User: The target is a type II toxin-antitoxin system HicB family antitoxin.

Target sequence: MPRVIALIHQSAGVFGISFPDFPGCLCSADSLDETLRRGTRALTRHVAAMVADGLAIPAPRPLAALRTAPDFAEDIAEAVRIVAVDLPVPEPRPFAPAGAARIGLGWH

Starting minibinder: MSEEEVRRLSEELAEFFGRMIVKDYLRSGGETDLELNYESTLQVLRPPLEEEEYEELKEEMKKVIERLLREAQ

Modelled complex:
Amino acid sequence: MPRVIALIHQSAGVFGISFPDFPGCLCSADSLDETLRRGTRALTRHVAAMVADGLAIPAPRPLAALRTAPDFAEDIAEAVRIVAVDLPVPEPRPFAPAGAARIGLGWH
Amino acid sequence: MSEEEVRRLSEELAEFFGRMIVKDYLRSGGETDLELNYESTLQVLRPPLEEEEYEELKEEMKKVIERLLREAQ
């Protein structure tokens, strides 16, 4: 089951959530619980938009892989919470064409 | 809250969110929408901030984003 890592940071009583493998999926709120709820909804909408546009959904990296990635070491060290969220992908269609267009195009 | 405290709070939040938005943009190779993320962040923050704090945050966050983009070259 694919899990997406989310990082939550805090400054001055305000929280921000980001998803290393889904750039542009950002949210914030004034509590950790609300930030997580808004972030989970934003990820769902972001993935749905990617699917609608025919874009490939990246394979989410596990936390262990992100810890060794130079771009994210500081973010992980500074996070007040690290959360694993289920990848919000619609159920696959029963018969996806084997020789059809690229994955994103096959869902139109 | 004094003028100095408002400015300090705005600078802290602007740096925090500006860094988050720009890091995300650069890691994507410039594929994210900076304006949308800027506006979306400000809309979510609006309810907890006083009008004066919100206006200062808007200006400071724009300045931070512009600075960080220049530094990244």

All structures and binding outcomes here are predicted rather than measured.

Binder L57, in helix 3, has no steady target contact. Which way does L57→A move binding?

Advisor: Upward: predicted binding improves, and the mutation is kept. A57 makes no steady contact either. Binder F17 gains target F15 and binder V44 gains target V14, so the effect is presumably indirect.

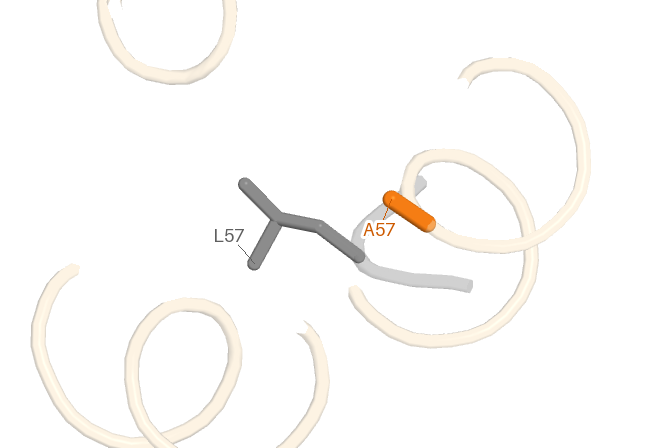
L57→A, with the old side chain gray and the new orange; target residues, otherwise blue, are too distant to appear. Throughout, dashed lines are the polar contacts of just the one model drawn; only those that persist from model to model count as bonds in the text.

User: Binder D24, in helix 1, touches target P23 and hydrogen-bonds to the G24 backbone. Does D24→A make a stronger partner?

Advisor: No, a weaker one is predicted. A24 touches target L26 but loses the hydrogen bond, which probably anchors the helix to this target loop.

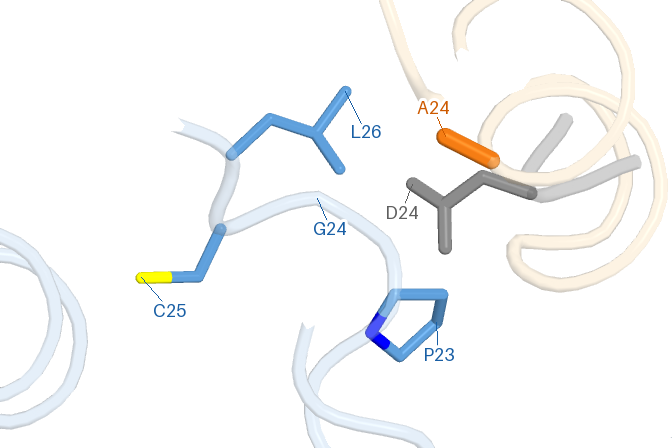
D24→A beside target P23, G24 and L26.

User: Binder F16, in helix 1, lies against target strand residues H9, Q10 and S11. What would you expect from F16→T?

Advisor: Expect much stronger binding; this mutation is carried forward. T16 touches only target S11, while binder E12 gains a backbone hydrogen bond to S11 and binder L9 and L13 reach target A12. Removing the ring may let the helix settle closer.

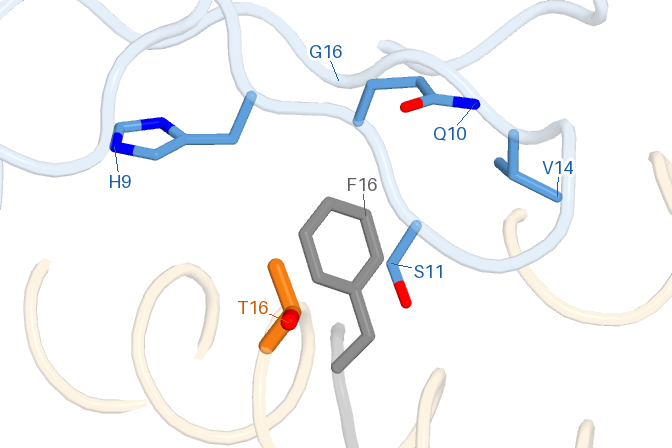
F16→T beside target H9, Q10 and S11.

User: Binder T16 touches target S11, and D24 meets target P23, G24 and L26. Can T16→F with D24→E out-bind the best design so far?

Advisor: No, it falls far short in the prediction. F16 regains its old contacts, and binder E12 loses its backbone bond. E24 still bonds to target G24, making the ring the likelier culprit, though both could contribute.

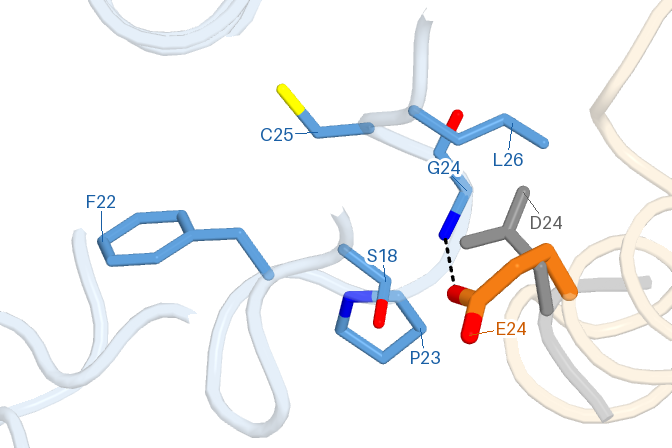
D24→E beside target P23, G24 and L26.

User: Binder F17, in helix 1, rests on target S11, V14, F15 and G16. Does F17→T leave binding better or worse?

Advisor: Far worse, as modelled. T17 only grazes target S28, and binder T41 loses its hydrogen bond there. Threonine seems too small and polar to replace a ring covering these strands.

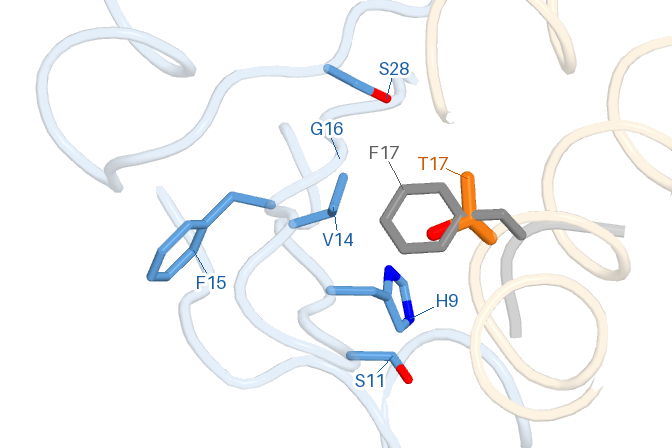
F17→T beside target V14, F15, G16 and S28.

User: In helix 1, binder E12 has a backbone bond to target S11, and M20 touches target H9, G16, I17 and L26. Does E12→K with M20→L weaken the interaction?

Advisor: Yes, the computed interaction weakens. K12 keeps the bond, but L20 retains only target H9. Branched leucine may lack methionine's reach, although the charge reversal could also matter.

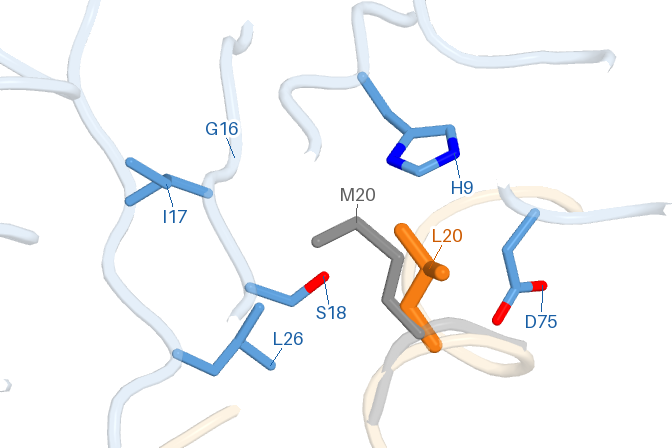
M20→L beside target H9, G16, I17 and L26.

User: Binder P48, in helix 2, has no lasting target contact. Which way does P48→V shift binding?

Advisor: Neither way in the prediction, so P48 stays. V48 reaches target V14, but binder L13 loses that contact and E12 loses its backbone bond, perhaps cancelling the gain.

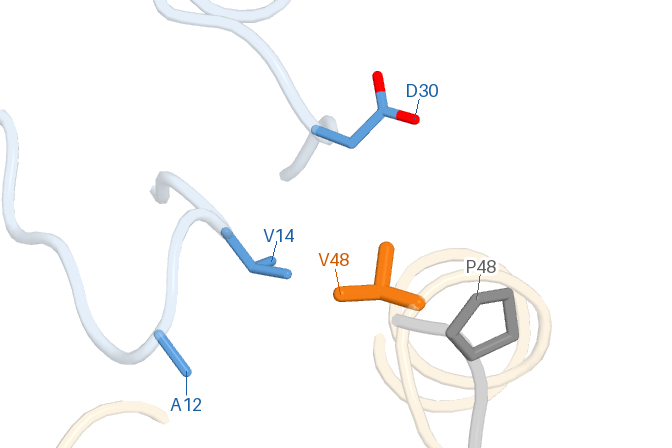
P48→V near target A12, V14 and D30, with the old binder laid onto the new pose.

User: Binder loop residue T32 just brushes target G24. Does T32→A give the target a stronger partner?

Advisor: No, an equivalent one is predicted, and T32 stays. Alanine brushes target G24 too, suggesting that threonine's hydroxyl contributes little here.

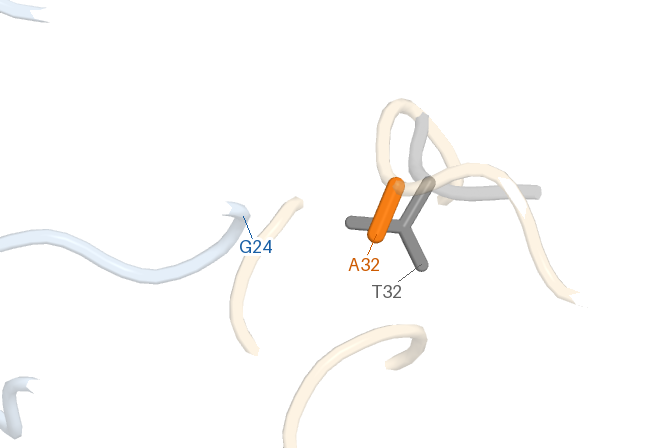
T32→A beside target G24.

User: Binder L13, in helix 1, sits against target A12 and V14. What should I expect from L13→Y?

Advisor: Expect much weaker binding. The binder cannot be placed reliably, so its new contacts are unknown. Tyrosine may be too bulky for this small nonpolar patch.

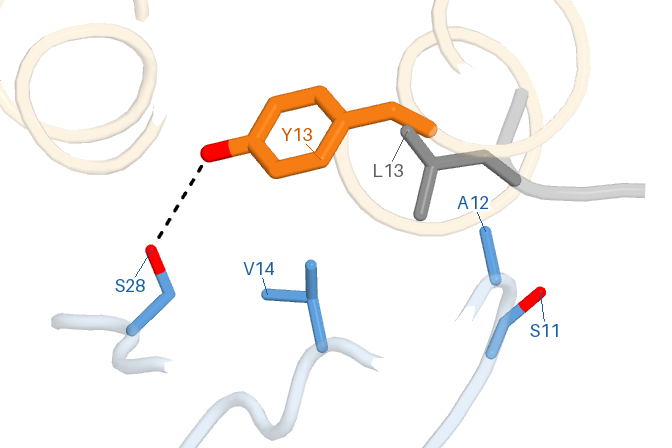
L13→Y beside target S11, A12 and V14.

User: Binder T16 touches target S11. Can the T16→Y design out-bind the best so far?

Advisor: No, it is predicted to fall far short. Y16 adds target H9, but binder E12 loses its backbone bond and R19 its salt bridge to target E78. Both losses also accompany T16→F, suggesting that a ring here displaces the helix.

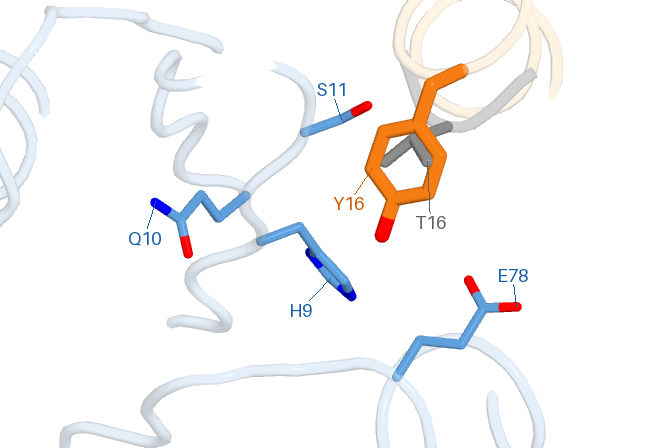
T16→Y beside target H9, S11 and E78.

User: Binder I21, in helix 1, grazes target L26, while D24 holds the loop around target G24. Is binding better or worse with I21→W and D24→Q?

Advisor: Worse, by prediction. W21 still only grazes target L26, while Q24 bonds to the backbones of target F19 and G24. Binder L9, E12 and F17 lose contacts around target S11 and A12, so the larger pair may shift the helix.

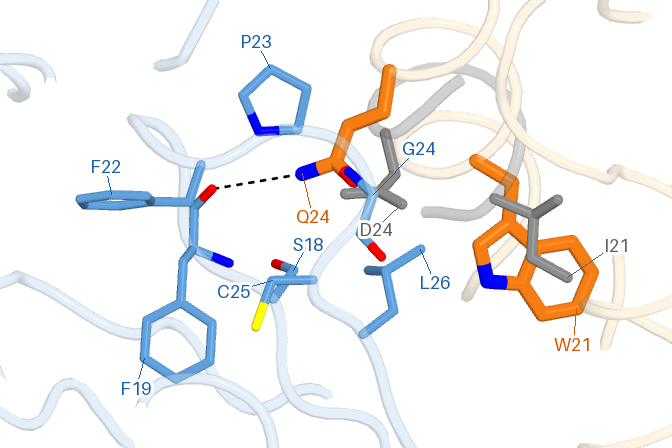
I21→W and D24→Q beside target F19, G24 and L26.

User: Does I21→F alone, at that same glancing contact with target L26, weaken the interaction?

Advisor: Yes, the modelled interaction weakens greatly. F21 settles against target L26, but binder M20 loses target H9 and I17 while gaining S18. The ring may nudge its neighbour out of place.

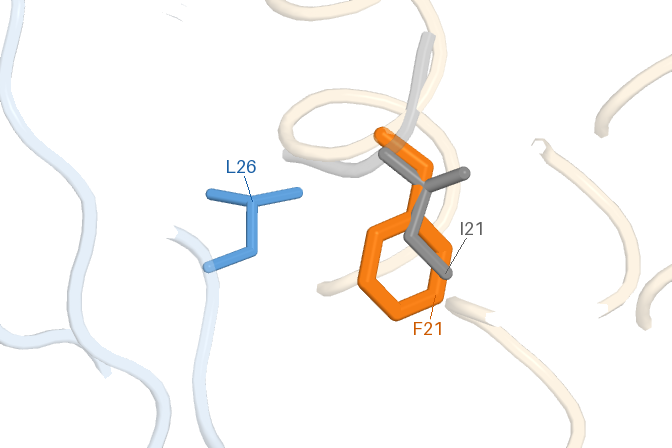
I21→F beside target L26.

User: Binder D24 bonds to target G24, and V44, in helix 2, touches target V14, S28, A29 and D30. Where does binding go with D24→P and V44→P?

Advisor: Sharply downward in the prediction. P24 retains only target P23, while P44 keeps all but target D30. Proline lacks the backbone NH that helices rely on, so either mutation could add distortion to the loss of the G24 bond.

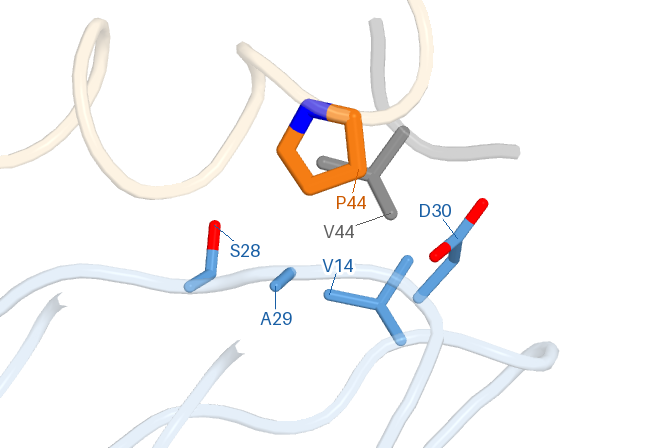
V44→P beside target V14, S28, A29 and D30.

User: Binder D24 meets target P23, G24 and L26, and L45, in helix 2, touches target V14. Do D24→T and L45→F make a stronger partner?

Advisor: No, a far weaker one is predicted. T24 keeps only target L26, and F45 merely skims target A12 and V14. Binder M20 also loses contacts. The missing G24 bond probably matters, but neither mutation is isolated.

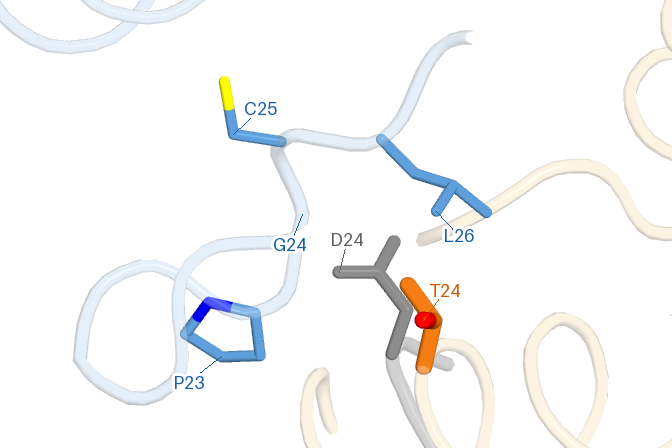
D24→T beside target P23, G24 and L26.

User: Binder F17 covers target S11 and V14 through G16, and D24 bonds to target G24. What would F17→R with D24→S do?

Advisor: Expect weaker binding. S24 preserves the hydrogen bond, but R17 touches only target G16. Flexible, charged arginine is probably a poor substitute for the flat ring, though serine may share the blame.

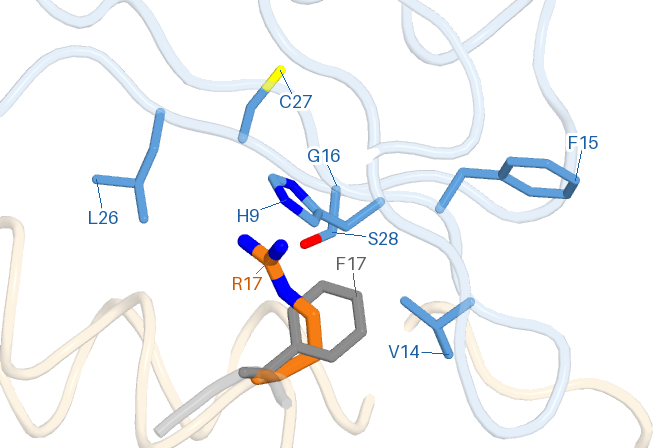
F17→R beside target V14, F15 and G16.

User: Binder T16 touches target S11, while P48 has no steady partner. Can T16→F with P48→K beat the best design so far?

Advisor: No, its predicted binding falls short. K48 reaches target V14 and D30, and F16 regains target H9 and Q10. Binder E12 again loses its backbone bond, consistent with crowding by the ring.

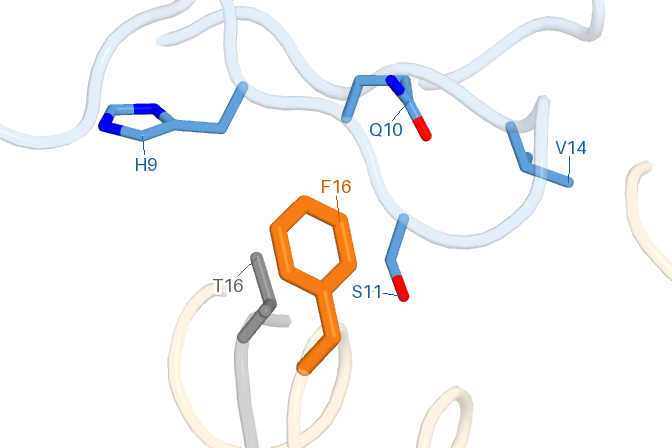
T16→F beside target H9, Q10 and S11.

User: From those same contacts, do T16→V and P48→V leave binding better or worse?

Advisor: Neither; computed binding is about equal, so the pair is not kept. V16 touches target S11 and V48 touches target V14. As P48→V alone also ties, position 16 seems to need threonine's compactness more than its hydroxyl.

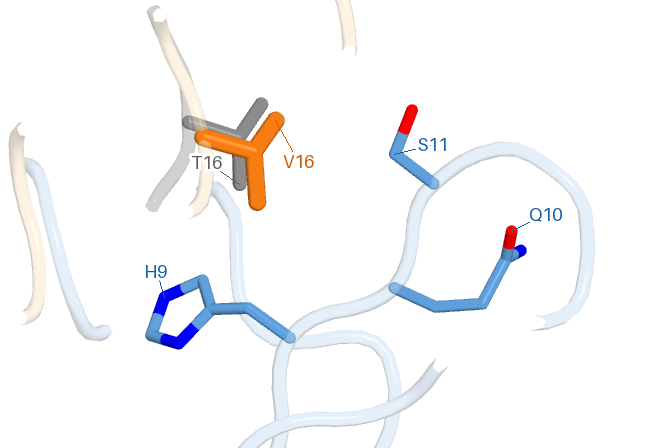
T16→V beside target H9, Q10 and S11.

User: Binder T41, in helix 2, hydrogen-bonds to target S28. Does T41→I weaken the interaction?

Advisor: Yes, severely in the prediction. I41 has a backbone bond to target S28, but binder F17 loses target F15 and M20 loses target G16 and I17. Threonine's small size and hydroxyl may help seat both helices.

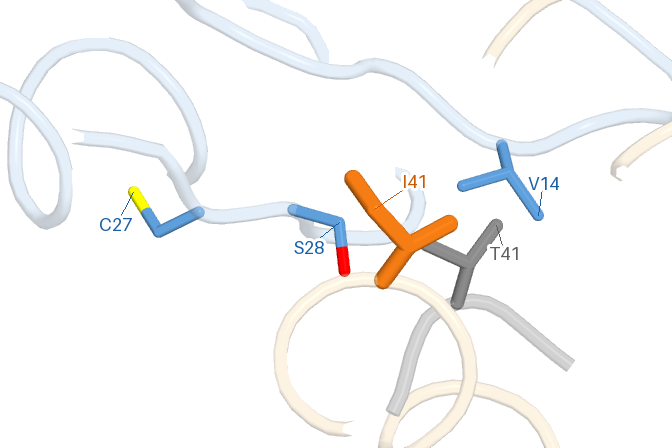
T41→I beside target V14, C27 and S28.

User: Binder E12 has its backbone bond to target S11, and P48 lacks a steady contact. Which way does binding move with E12→G and P48→V?

Advisor: Upward: predicted binding improves, and both are kept. G12 retains the bond, and V48 touches target D30. Binder L13 adds a backbone bond to target S11, and R19 a salt bridge to target E74. Since P48→V alone ties, glycine likely matters, perhaps by allowing a closer approach, though it may need the valine.

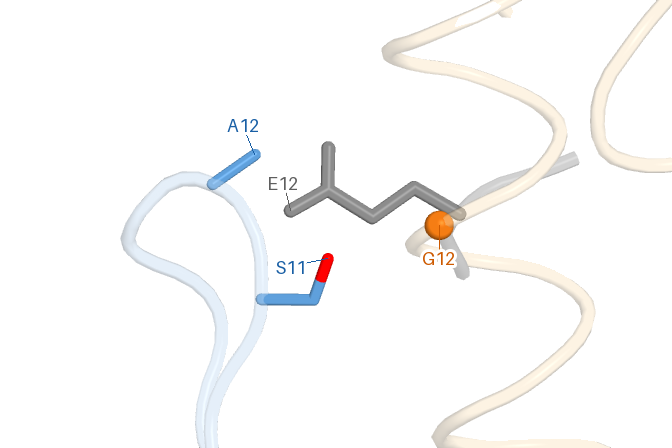
E12→G beside target S11 and A12.

User: Which design is best overall?

Advisor: The one carrying E12→G, F16→T, P48→V and L57→A. It is predicted to bind far better than the start, with a confidently modelled interface.

Final sequence: MSEEEVRRLSEGLAETFGRMIVKDYLRSGGETDLELNYESTLQVLRPVLEEEEYEEAKEEMKKVIERLLREAQ

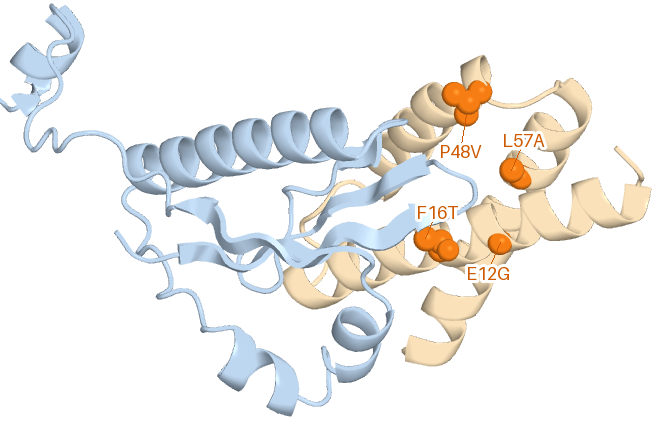
The final complex, with the target pale blue, the binder pale orange and side chains that differ from the start as orange spheres.

User: What does this target want from a binder?

Advisor: The predictions favor a helix 1 that fits closely against target S11, with compact threonine or valine at binder position 16 and glycine at 12, at least alongside V48. They favor nonpolar binder L13, F17 and probably M20 over the target stretch from A12 to I17, and alanine at 57, away from the interface.

The favored polar anchors are binder D24, bonding to the target G24 backbone, and T41 near target S28. Binder R19, K23 and R27 pair with the acidic target patch of E74, D75 and E78, while binder V44 and L45 add nonpolar contact, though none of these is varied alone.

The predictions disfavor aromatic rings at binder positions 13, 16 and 21, losing the ring at 17, alanine at 24, isoleucine at 41, and prolines at 24 and 44 together. A larger side chain that gains its own contact often costs its neighbours theirs.